# Reading a minibinder interface on an Alistipes N-acetyltransferase, mutation by mutation

The target is an N-acetyltransferase from an Alistipes species, possibly one domain of the full protein. Enzymes of this kind move an acetyl group from acetyl-CoA onto a substrate.

Target sequence: MAKHNVKNNRDEERYEMEVDGELAVIEYDFPQEGVIVLTHTFVPEHLEGRGLGSELVEAVLGDIRDQGWKMVPQCGFVAHYVQRHPQWEELLYNEVTVE

The binder is a 76-residue minibinder that touches the target through two helices, called helix 1 and helix 2 below.

Starting binder sequence: QNPPPGSPAGLAERARRLQQYLIPLPFAGITRERFEAKLRKYERAGNAKRAAEYRRKVDIIIENAKYWRRLYEQNR

The predicted pose of the binder on its target:
């Protein structure tokens, strides 16, 4: 479990981690059942350099696994994280037949 | 991981890389259409705050698509 609480705010379509009164978020879309598209990662500037982006990604990927979803990491931050931590590759949506 | 390009392992690695780049591009189109529809909905409703939010989201999706296209072209 993450050191800070991370919640899935479905109304805003984002995961949120509150630190020192500010939010670090991963935004998403959910275009089809079971497939979450991670579109943007944001960490407030004054919280940078503390490893909070990685903590947020770990918590989000853990929730995706717990939900039984597959993900499309459109956000480069998440995509790069998965490349460096291949244990999460099992969550990647791997259907190749798109348009 | 740099197997010869024509070997079985090299073909598998190329297929894996192409899959990684091809899947985000179509979803960028899908998500863009979905976010644009929400943008138009909020514009018609006069909800300037939500319209600005979905404008930002559309712009981000456009930038994501440029990123993934560049990676695909670099790894063709």
């Amino acid at each position: 479990m993450a050191k800070h609480n991370v919640k899935n705010n479905r109304d805003e379509e984002r995961y949120e981690m509150e630190v020192d009164g500010e939010l670090a978020v991963i935004e998403y879309d959910f275009p089809q059942e079971g497939v979450i598209v991670l579109t943007h990662t944001f960490v407030p500037e004054h919280l940078e350099g503390r490893g909070l982006g990685s903590e947020l990604v770990e918590a989000v990927l853990g929730d995706i696994r717990d939900q039984g979803w597959k993900m499309v990491p459109q956000c480069g931050f998440v995509a790069h994280y998965v490349q460096r931590h291949p244990q999460w590759e099992e969550l990647l949506y791997n259907e190749v037949t798109v348009e | 991981q740099n197997p010869p390009p024509g070997s079985p392992a090299g073909l598998a690695e190329r297929a894996r890389r192409l899959q990684q780049y091809l899947i985000p591009l179509p979803f960028a189109g899908i998500t863009r259409e979905r976010f644009e529809a929400k943008l138009r909905k909020y514009e018609r409703a006069g909800n300037a705050k939500r319209a600005a939010e979905y404008r930002r989201k559309v712009d981000i999706i456009i930038e994501n698509a440029k990123y993934w296209r560049r990676l695909y072209e670099q790894n063709r």

The site is mostly strand and loop surface. It has an acidic side (target E12, E13, E27 and D29), a greasy patch (target V35, V37, V72, P31 and Y93) and a polar stretch around target Q74. In the starting model, binder F27 sat on the greasy patch, binder R34, K38, R50 and R56 paired with the acids, and binder W68 lay near target Q74 and A79.

Nothing here was measured in a lab: the structures are computed, and each effect was called from a structure prediction model's score for the interface. Each candidate below was compared with the current lead, which at first was the starting design.

## 1. F35D + K38H

With F35D + K38H, binding was predicted to come out far weaker than for the current lead, which stayed in place. Both positions are on helix 1. F35 had packed on target D29, and K38 had made a salt bridge with target E13. In the new model D35 sat close to both of those acids, and H38 had no steady contact. Like charges repel, so adding an acid here while losing a lysine probably hurt, though the pair can't be split.

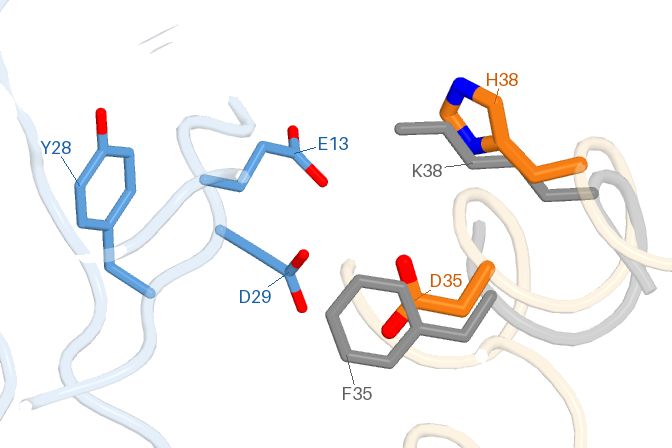
Close-up of F35D + K38H with target E13, Y28 and D29; the old side chains are gray, the new ones orange and the target's residues blue. Dashes in these pictures mark polar contacts in a single prediction; the discussion ignores those that don't recur across predictions.

## 2. R16E + R56F

Predicted effect on affinity, R16E + R56F: strongly detrimental. The lead was kept. R16 on helix 1 had only brushed target E89, and E16 made no steady contact. On helix 2, R56 had formed a salt bridge with target E27, while F56 just grazed target H40. Phenylalanine has no charge to offer target E27, which may be part of the loss. The share due to R16E is unknown.

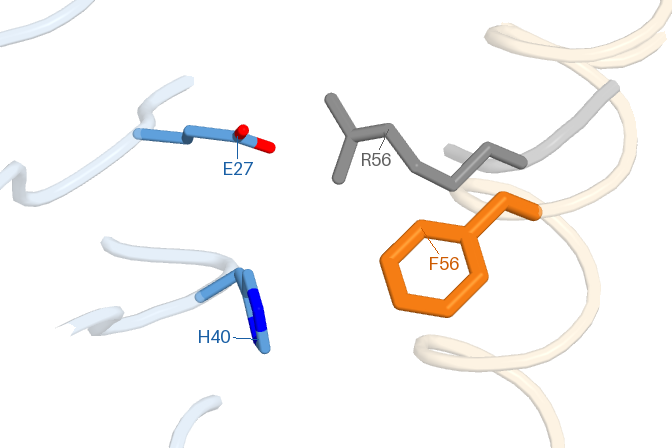
Close-up of R56F on helix 2, with target E27 and H40.

## 3. T31I + Y67N

In this model, T31I + Y67N appeared to leave the binder much worse at binding the target, so the lead didn't change. T31 on helix 1 had hydrogen-bonded to target D29 and packed against it. Y67 on helix 2 had packed on target G76. The model couldn't place this variant reliably, so there are no new contacts worth reading. Both mutations removed something, and nothing here says which mattered more.

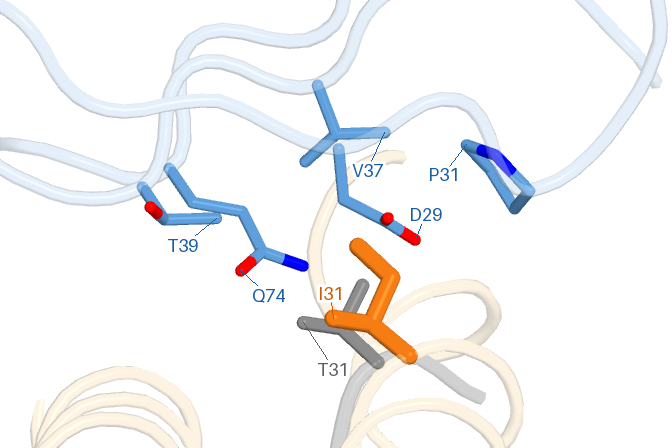
Close-up of T31I on helix 1, with target D29, P31, V37, T39 and Q74.

## 4. Q20R + P24Q

With Q20R + P24Q, binding was predicted to come out stronger than for the current lead, and this candidate became the new lead. Q20 on helix 1 had hardly met target Q83; R20 packed on target E89 and L92 and formed a salt bridge with E89. P24 had used its backbone to hydrogen-bond target Q74. Q24 kept that bond, and its side chain added hydrogen bonds to the backbone of target P73 and to Q74. The extra polar contacts plausibly helped, but the two mutations weren't separated.

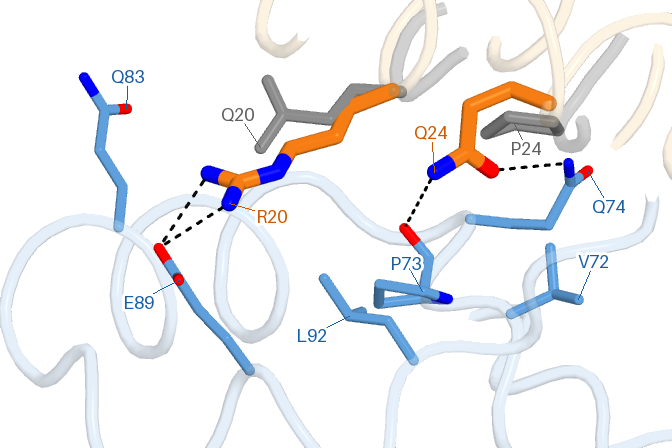
Close-up of Q20R + P24Q on helix 1, with target V72, P73, Q74, Q83, E89 and L92.

## 5. W68Y

Predicted effect on affinity, W68Y: none to speak of. The lead from candidate 4 stayed. W68 on helix 2 had hydrogen-bonded to the backbone of target Q74 and packed on target A79. Y68 gave up A79 but bonded to the backbone of both P73 and Q74 and packed on Q74. Nearby, binder N64 gained a hydrogen bond to target Q74 while binder Q24 lost one. Tyrosine is also aromatic and can hydrogen-bond, which probably explains why the swap was tolerated.

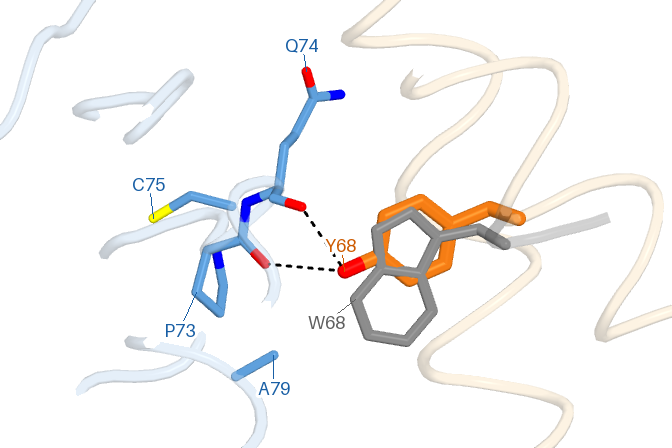
Close-up of W68Y on helix 2, with target P73, Q74, C75 and A79.

## 6. R34Y + Y67Q

In this model, R34Y + Y67Q appeared to leave the binder much worse at binding the target, and the lead was kept. R34 on helix 1 had been busy: a salt bridge with target D29, packing on D29 and P31, and a side-chain hydrogen bond to the backbone of F30. Y67 on helix 2 had hydrogen-bonded to target H80. The variant had no trustworthy placement, so its contacts are unknown. Tyrosine can't replace arginine's positive charge beside target D29, a likely cost, but Y67Q may have contributed too.

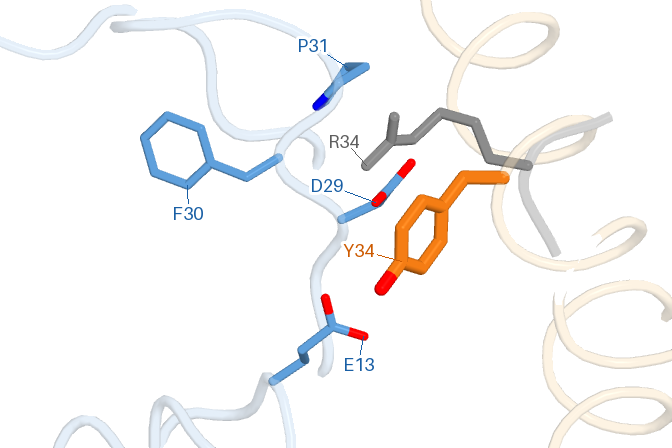
Close-up of R34Y, with the variant laid onto the earlier design's pose, showing target E13, D29, F30 and P31.

## 7. F27Y + K57Q

With F27Y + K57Q, binding was predicted to come out far weaker than for the current lead, which stayed put. F27 on helix 1 had packed on target P31, V35, V37, V72 and Y93. Y27 kept all of those except V37 and added a hydrogen bond to target Q32. K57 on helix 2 had lightly touched target E12 and E27; Q57 lightly touched only E27. Binder Q24 also lost both of its side-chain hydrogen bonds, to the P73 backbone and to Q74. Those losses may have counted, but the contacts don't fully explain so large a drop.

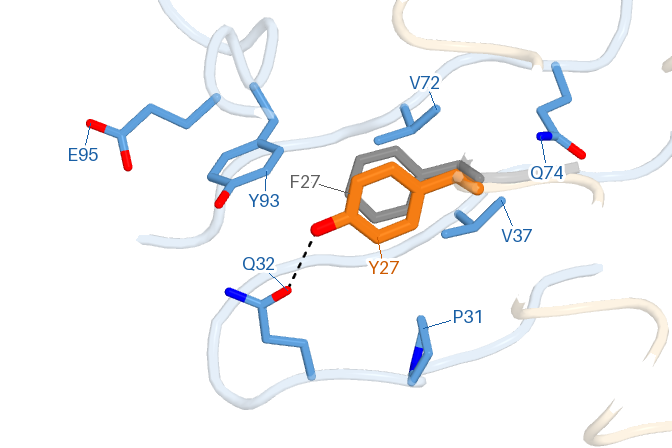
Close-up of F27Y on helix 1, with target P31, Q32, V37, V72, Q74, Y93 and E95.

## 8. P26R

Predicted effect on affinity, P26R: beneficial. This candidate became the new lead, carrying R20, Q24 and R26 together. P26 on helix 1 had made no steady contact, whereas R26 formed a salt bridge with target E95. In exchange, binder R20 lost its salt bridge with target E89, and Q24 lost its side-chain bond to Q74. The new charge pair may have helped, but removing a proline also frees the backbone, so the contacts alone don't settle the cause.

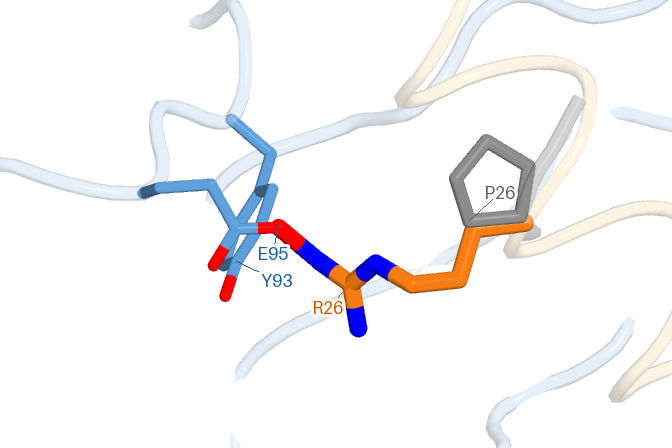
Close-up of P26R on helix 1, with target Y93 and E95.

## 9. F27Y + K38R

In this model, F27Y + K38R appeared to leave the binder no better or worse at binding the target, so the lead from candidate 8 stayed. Y27 kept its packing on target P31, V35, V37, V72 and Y93 and gained a hydrogen bond to Q32. R38 held the salt bridge with target E13 and added one with D29. Binder I23 lost its packing on Y93. Both swaps kept the key character of the old residue, aromatic in one case and positive in the other, which probably kept the balance. Since F27Y had also been in candidate 7, its cost seems to depend on its partner or on the rest of the design.

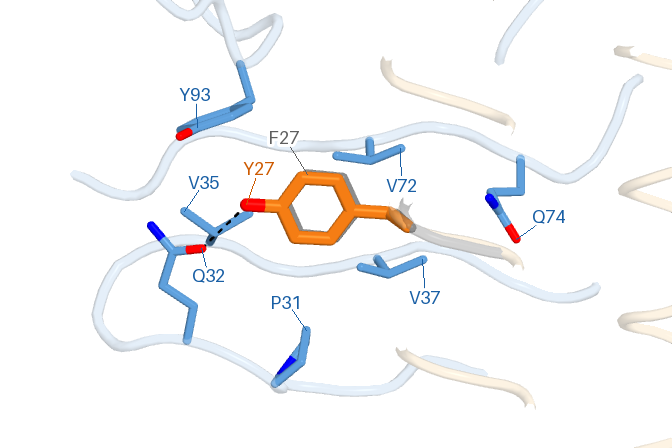
Close-up of F27Y on helix 1, with target P31, Q32, V35, V37, V72, Q74 and Y93.

## 10. I23K + E53H

With I23K + E53H, binding was predicted to come out weaker than for the current lead, which was retained. I23 on helix 1 had packed on target Y93 and E95. K23 lost that packing and was left with a side-chain hydrogen bond to the backbone of Y93. On helix 2, E53 had sat near target E12, an acid facing an acid; H53 only grazed it. Easing that clash didn't rescue the candidate. The likelier cost is the lost greasy contact at 23, though the mutations came as a pair.

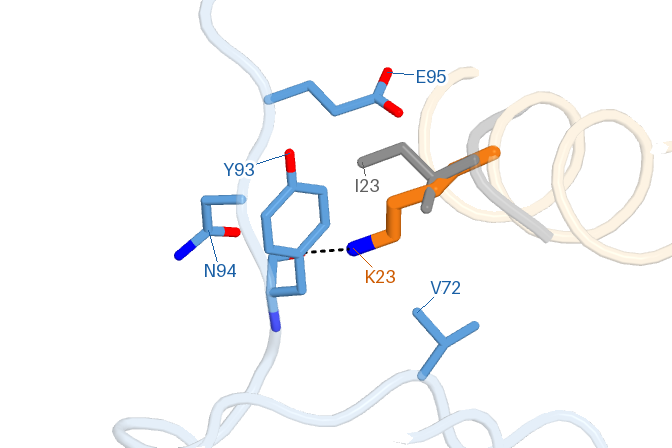
Close-up of I23K on helix 1, with target V72, Y93, N94 and E95.

## 11. T31I + W68Y

Predicted effect on affinity, T31I + W68Y: none expected. The lead didn't change. T31 had hydrogen-bonded to target D29. I31 lost that bond but packed on D29, P31 and V37. Y68 kept its side-chain bond to the backbone of target Q74 and its packing there, but not the contact with A79. Binder R34 stopped packing on D29, and N64 gained a hydrogen bond to Q74. Greasy contact at 31 may have paid for the lost polar one. So T31I wasn't ruinous in this lead, unlike the pairing in candidate 3.

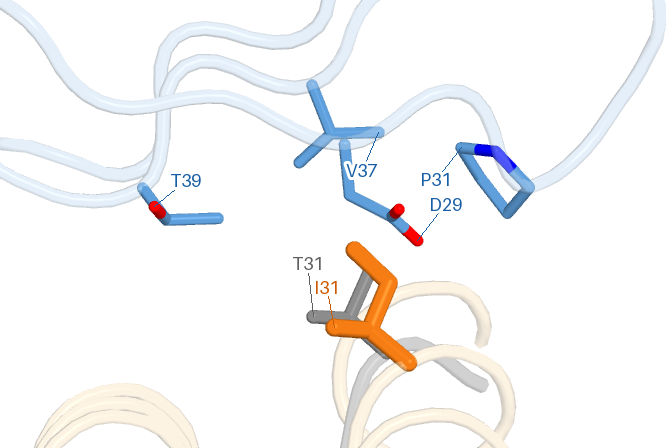
Close-up of T31I on helix 1, with target D29, P31, V37 and T39.

## 12. R56K + W68Q

In this model, R56K + W68Q appeared to leave the binder worse at binding the target, and the lead was kept. R56 had a salt bridge with target E27; K56 had the same charge but found no steady partner. W68 had bonded to the Q74 backbone and packed on Q74 and A79; Q68 did none of this. Glutamine has no aromatic ring to pack with, so the loss at 68 is a fair suspect, but K56 can't be cleared.

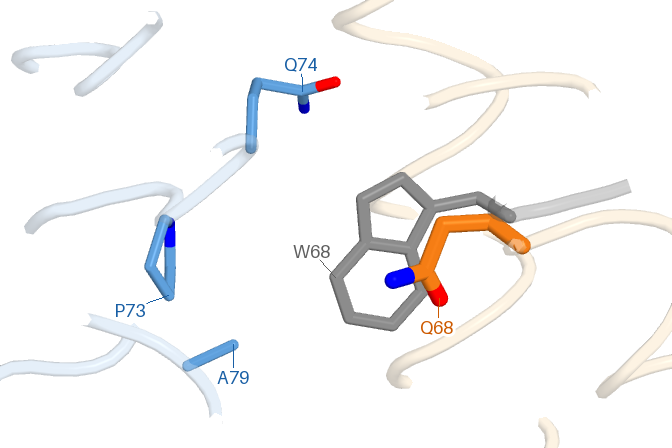
Close-up of W68Q on helix 2, with target P73, Q74 and A79.

## 13. I23Y + F27Y

With I23Y + F27Y, binding was predicted to come out weaker than for the current lead, which stayed. Y27 again kept its packing on target P31, V35, V37, V72 and Y93 and bonded to Q32. Y23 still packed on target E95 but lost Y93. Because F27Y had held level in candidate 9, suspicion falls on the bulkier, more polar residue at 23. That is an inference, not an isolated result.

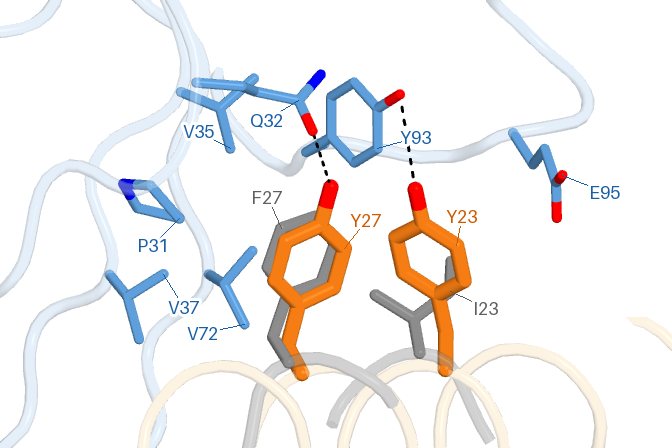
Close-up of I23Y + F27Y on helix 1, with target P31, Q32, V35, V37, V72, Y93 and E95.

## 14. E53T + N64E

Predicted effect on affinity, E53T + N64E: neutral. The lead was unchanged. T53 made no steady contact, but it removed the acid sitting near target E12. N64 had used its side chain to bond to the backbone of target T39; E64 lost that and packed on Q74 and C75. Binder I61 moved its packing from T39 to Q74. Relief at 53 may have offset the lost bond at 64.

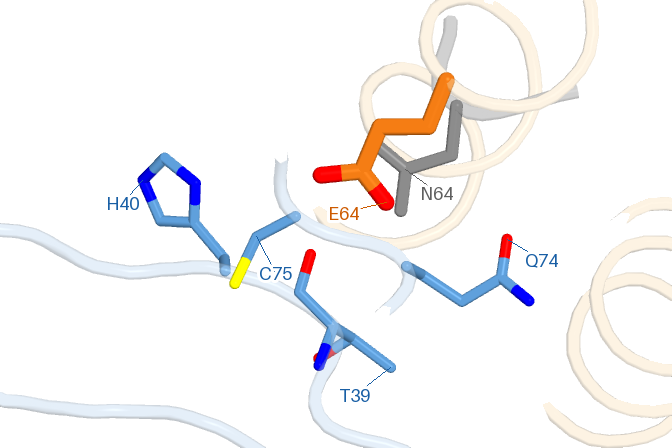
Close-up of N64E on helix 2, with target T39, H40, Q74 and C75.

## 15. R26Y

In this model, R26Y appeared to leave the binder no better or worse at binding the target, so R26 stayed in the lead. Y26 lost the salt bridge with target E95 and made no steady contact of its own. Elsewhere, binder N64 gained a hydrogen bond to target Q74. The E95 salt bridge therefore looks dispensable in the prediction, which suggests that the gain in candidate 8 owed something to losing the proline.

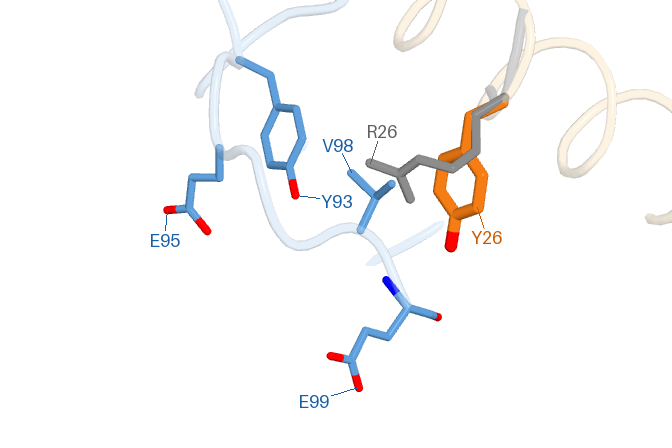
Close-up of R26Y on helix 1, with target Y93, E95, V98 and E99.

## 16. R56E + K57R

With R56E + K57R, binding was predicted to come out about equal to the current lead, which was kept. E56 gave up the salt bridge with target E27. Next door, R57 kept the one K57 already had with E27, packed on it, and added side-chain hydrogen bonds to the backbone of target E12 and E13, despite sitting near the like-charged target R14. A strong positive residue at 57 probably covered for the acid at 56.

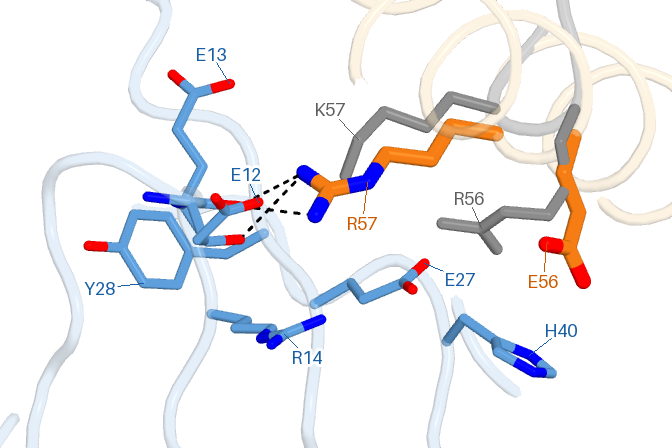
Close-up of R56E + K57R on helix 2, with target E12, E13, R14, E27, Y28 and H40.

## 17. E13A + R26L

Predicted effect on affinity, E13A + R26L: no real change. The lead stayed. The E13 mutated here is the binder's, on helix 1, and it had no steady contact before or after. L26 lost the salt bridge with target E95 and replaced it with nothing. Binder Q19 gained a side-chain bond to the backbone of target N94, and N64 gained one to Q74. Those may have made up the difference.

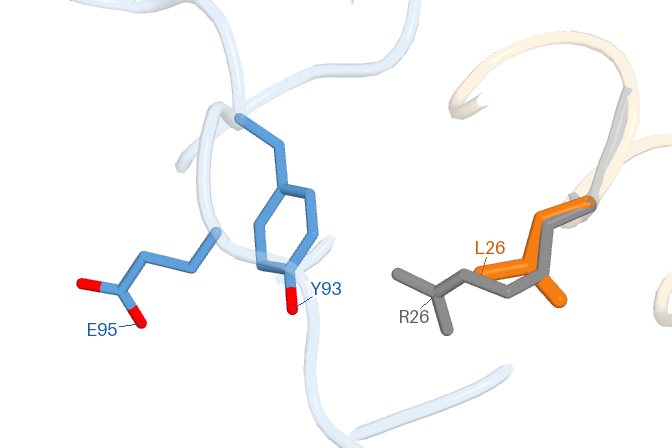
Close-up of R26L on helix 1, with target Y93 and E95.

## 18. I30K + W68Y

In this model, I30K + W68Y appeared to leave the binder neither better nor worse at binding the target, and the lead held. I30 on helix 1 had barely met target P31; K30 packed on it and hydrogen-bonded to Q32. Y68 kept its bond to the Q74 backbone and its packing on Q74, but lost A79. Binder Q24 and N64 each gained a hydrogen bond to Q74. More contacts brought no predicted gain, and the contacts don't show why.

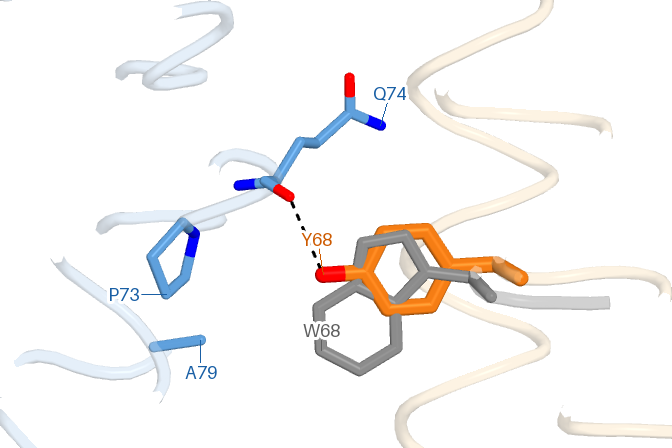
Close-up of W68Y on helix 2, with target P73, Q74 and A79.

## 19. Q24R + R26Q

With Q24R + R26Q, binding was predicted to come out about equal to the current lead, so nothing was carried forward. R24 lost Q24's hydrogen bonds to target P73 and Q74 and packed on V72 instead. Q26 lost the salt bridge with E95 and only skimmed T97. Meanwhile binder R20 regained its salt bridge with target E89 and packed on L92, and I23 packed on V72. Those gains probably balanced the losses.

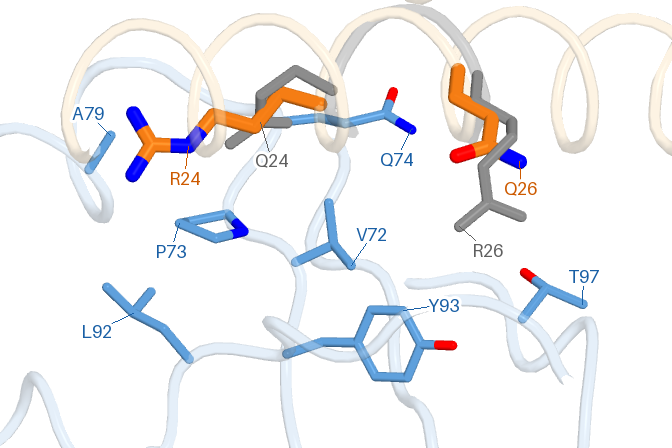
Close-up of Q24R + R26Q on helix 1, with target V72, P73, Q74, A79, L92, Y93 and T97.

## The overall best

The best design was candidate 8: the starting binder plus Q20R, P24Q and P26R. It was predicted to bind far better than the start, with a confidently modelled interface.

Final binder sequence: QNPPPGSPAGLAERARRLQRYLIQLRFAGITRERFEAKLRKYERAGNAKRAAEYRRKVDIIIENAKYWRRLYEQNR

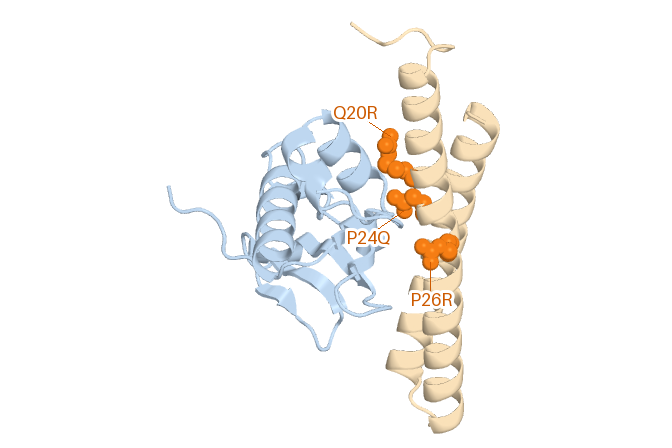
The whole final complex, with the target pale blue, the binder pale orange and the side chains that differ from the start shown as orange spheres.

## What this target wants from a binder

The predictions favor a greasy, aromatic anchor at binder 27, over target P31, V35, V37, V72 and Y93. Phenylalanine is the safer choice, as tyrosine held level in one pairing and fell in two. At 23 they favor isoleucine: lysine and tyrosine both came out worse, though always with a partner mutation.

Facing the acids, they favor positive charge at 34 and 38, where lysine or arginine served at 38. An acid at 35 is best avoided, although it was tried only alongside K38H. Position 56 is less clear, since even glutamate was tolerated when arginine stood at 57.

Around target Q74, they favor an aromatic residue at 68 that can also hydrogen-bond. Tryptophan and tyrosine were equivalent; glutamine is a risk. Q24 together with R20 was favorable, and R24 also held up in one pairing. Y67 deserves caution, because both candidates that replaced it did far worse, each with a second mutation.

At 26, moving away from proline was favored, while arginine, tyrosine, leucine and glutamine all scored alike, so a salt bridge with target E95 seems optional. The broader lesson is to protect the greasy anchor and the positive charges first, and not to assume that an added contact means tighter predicted binding.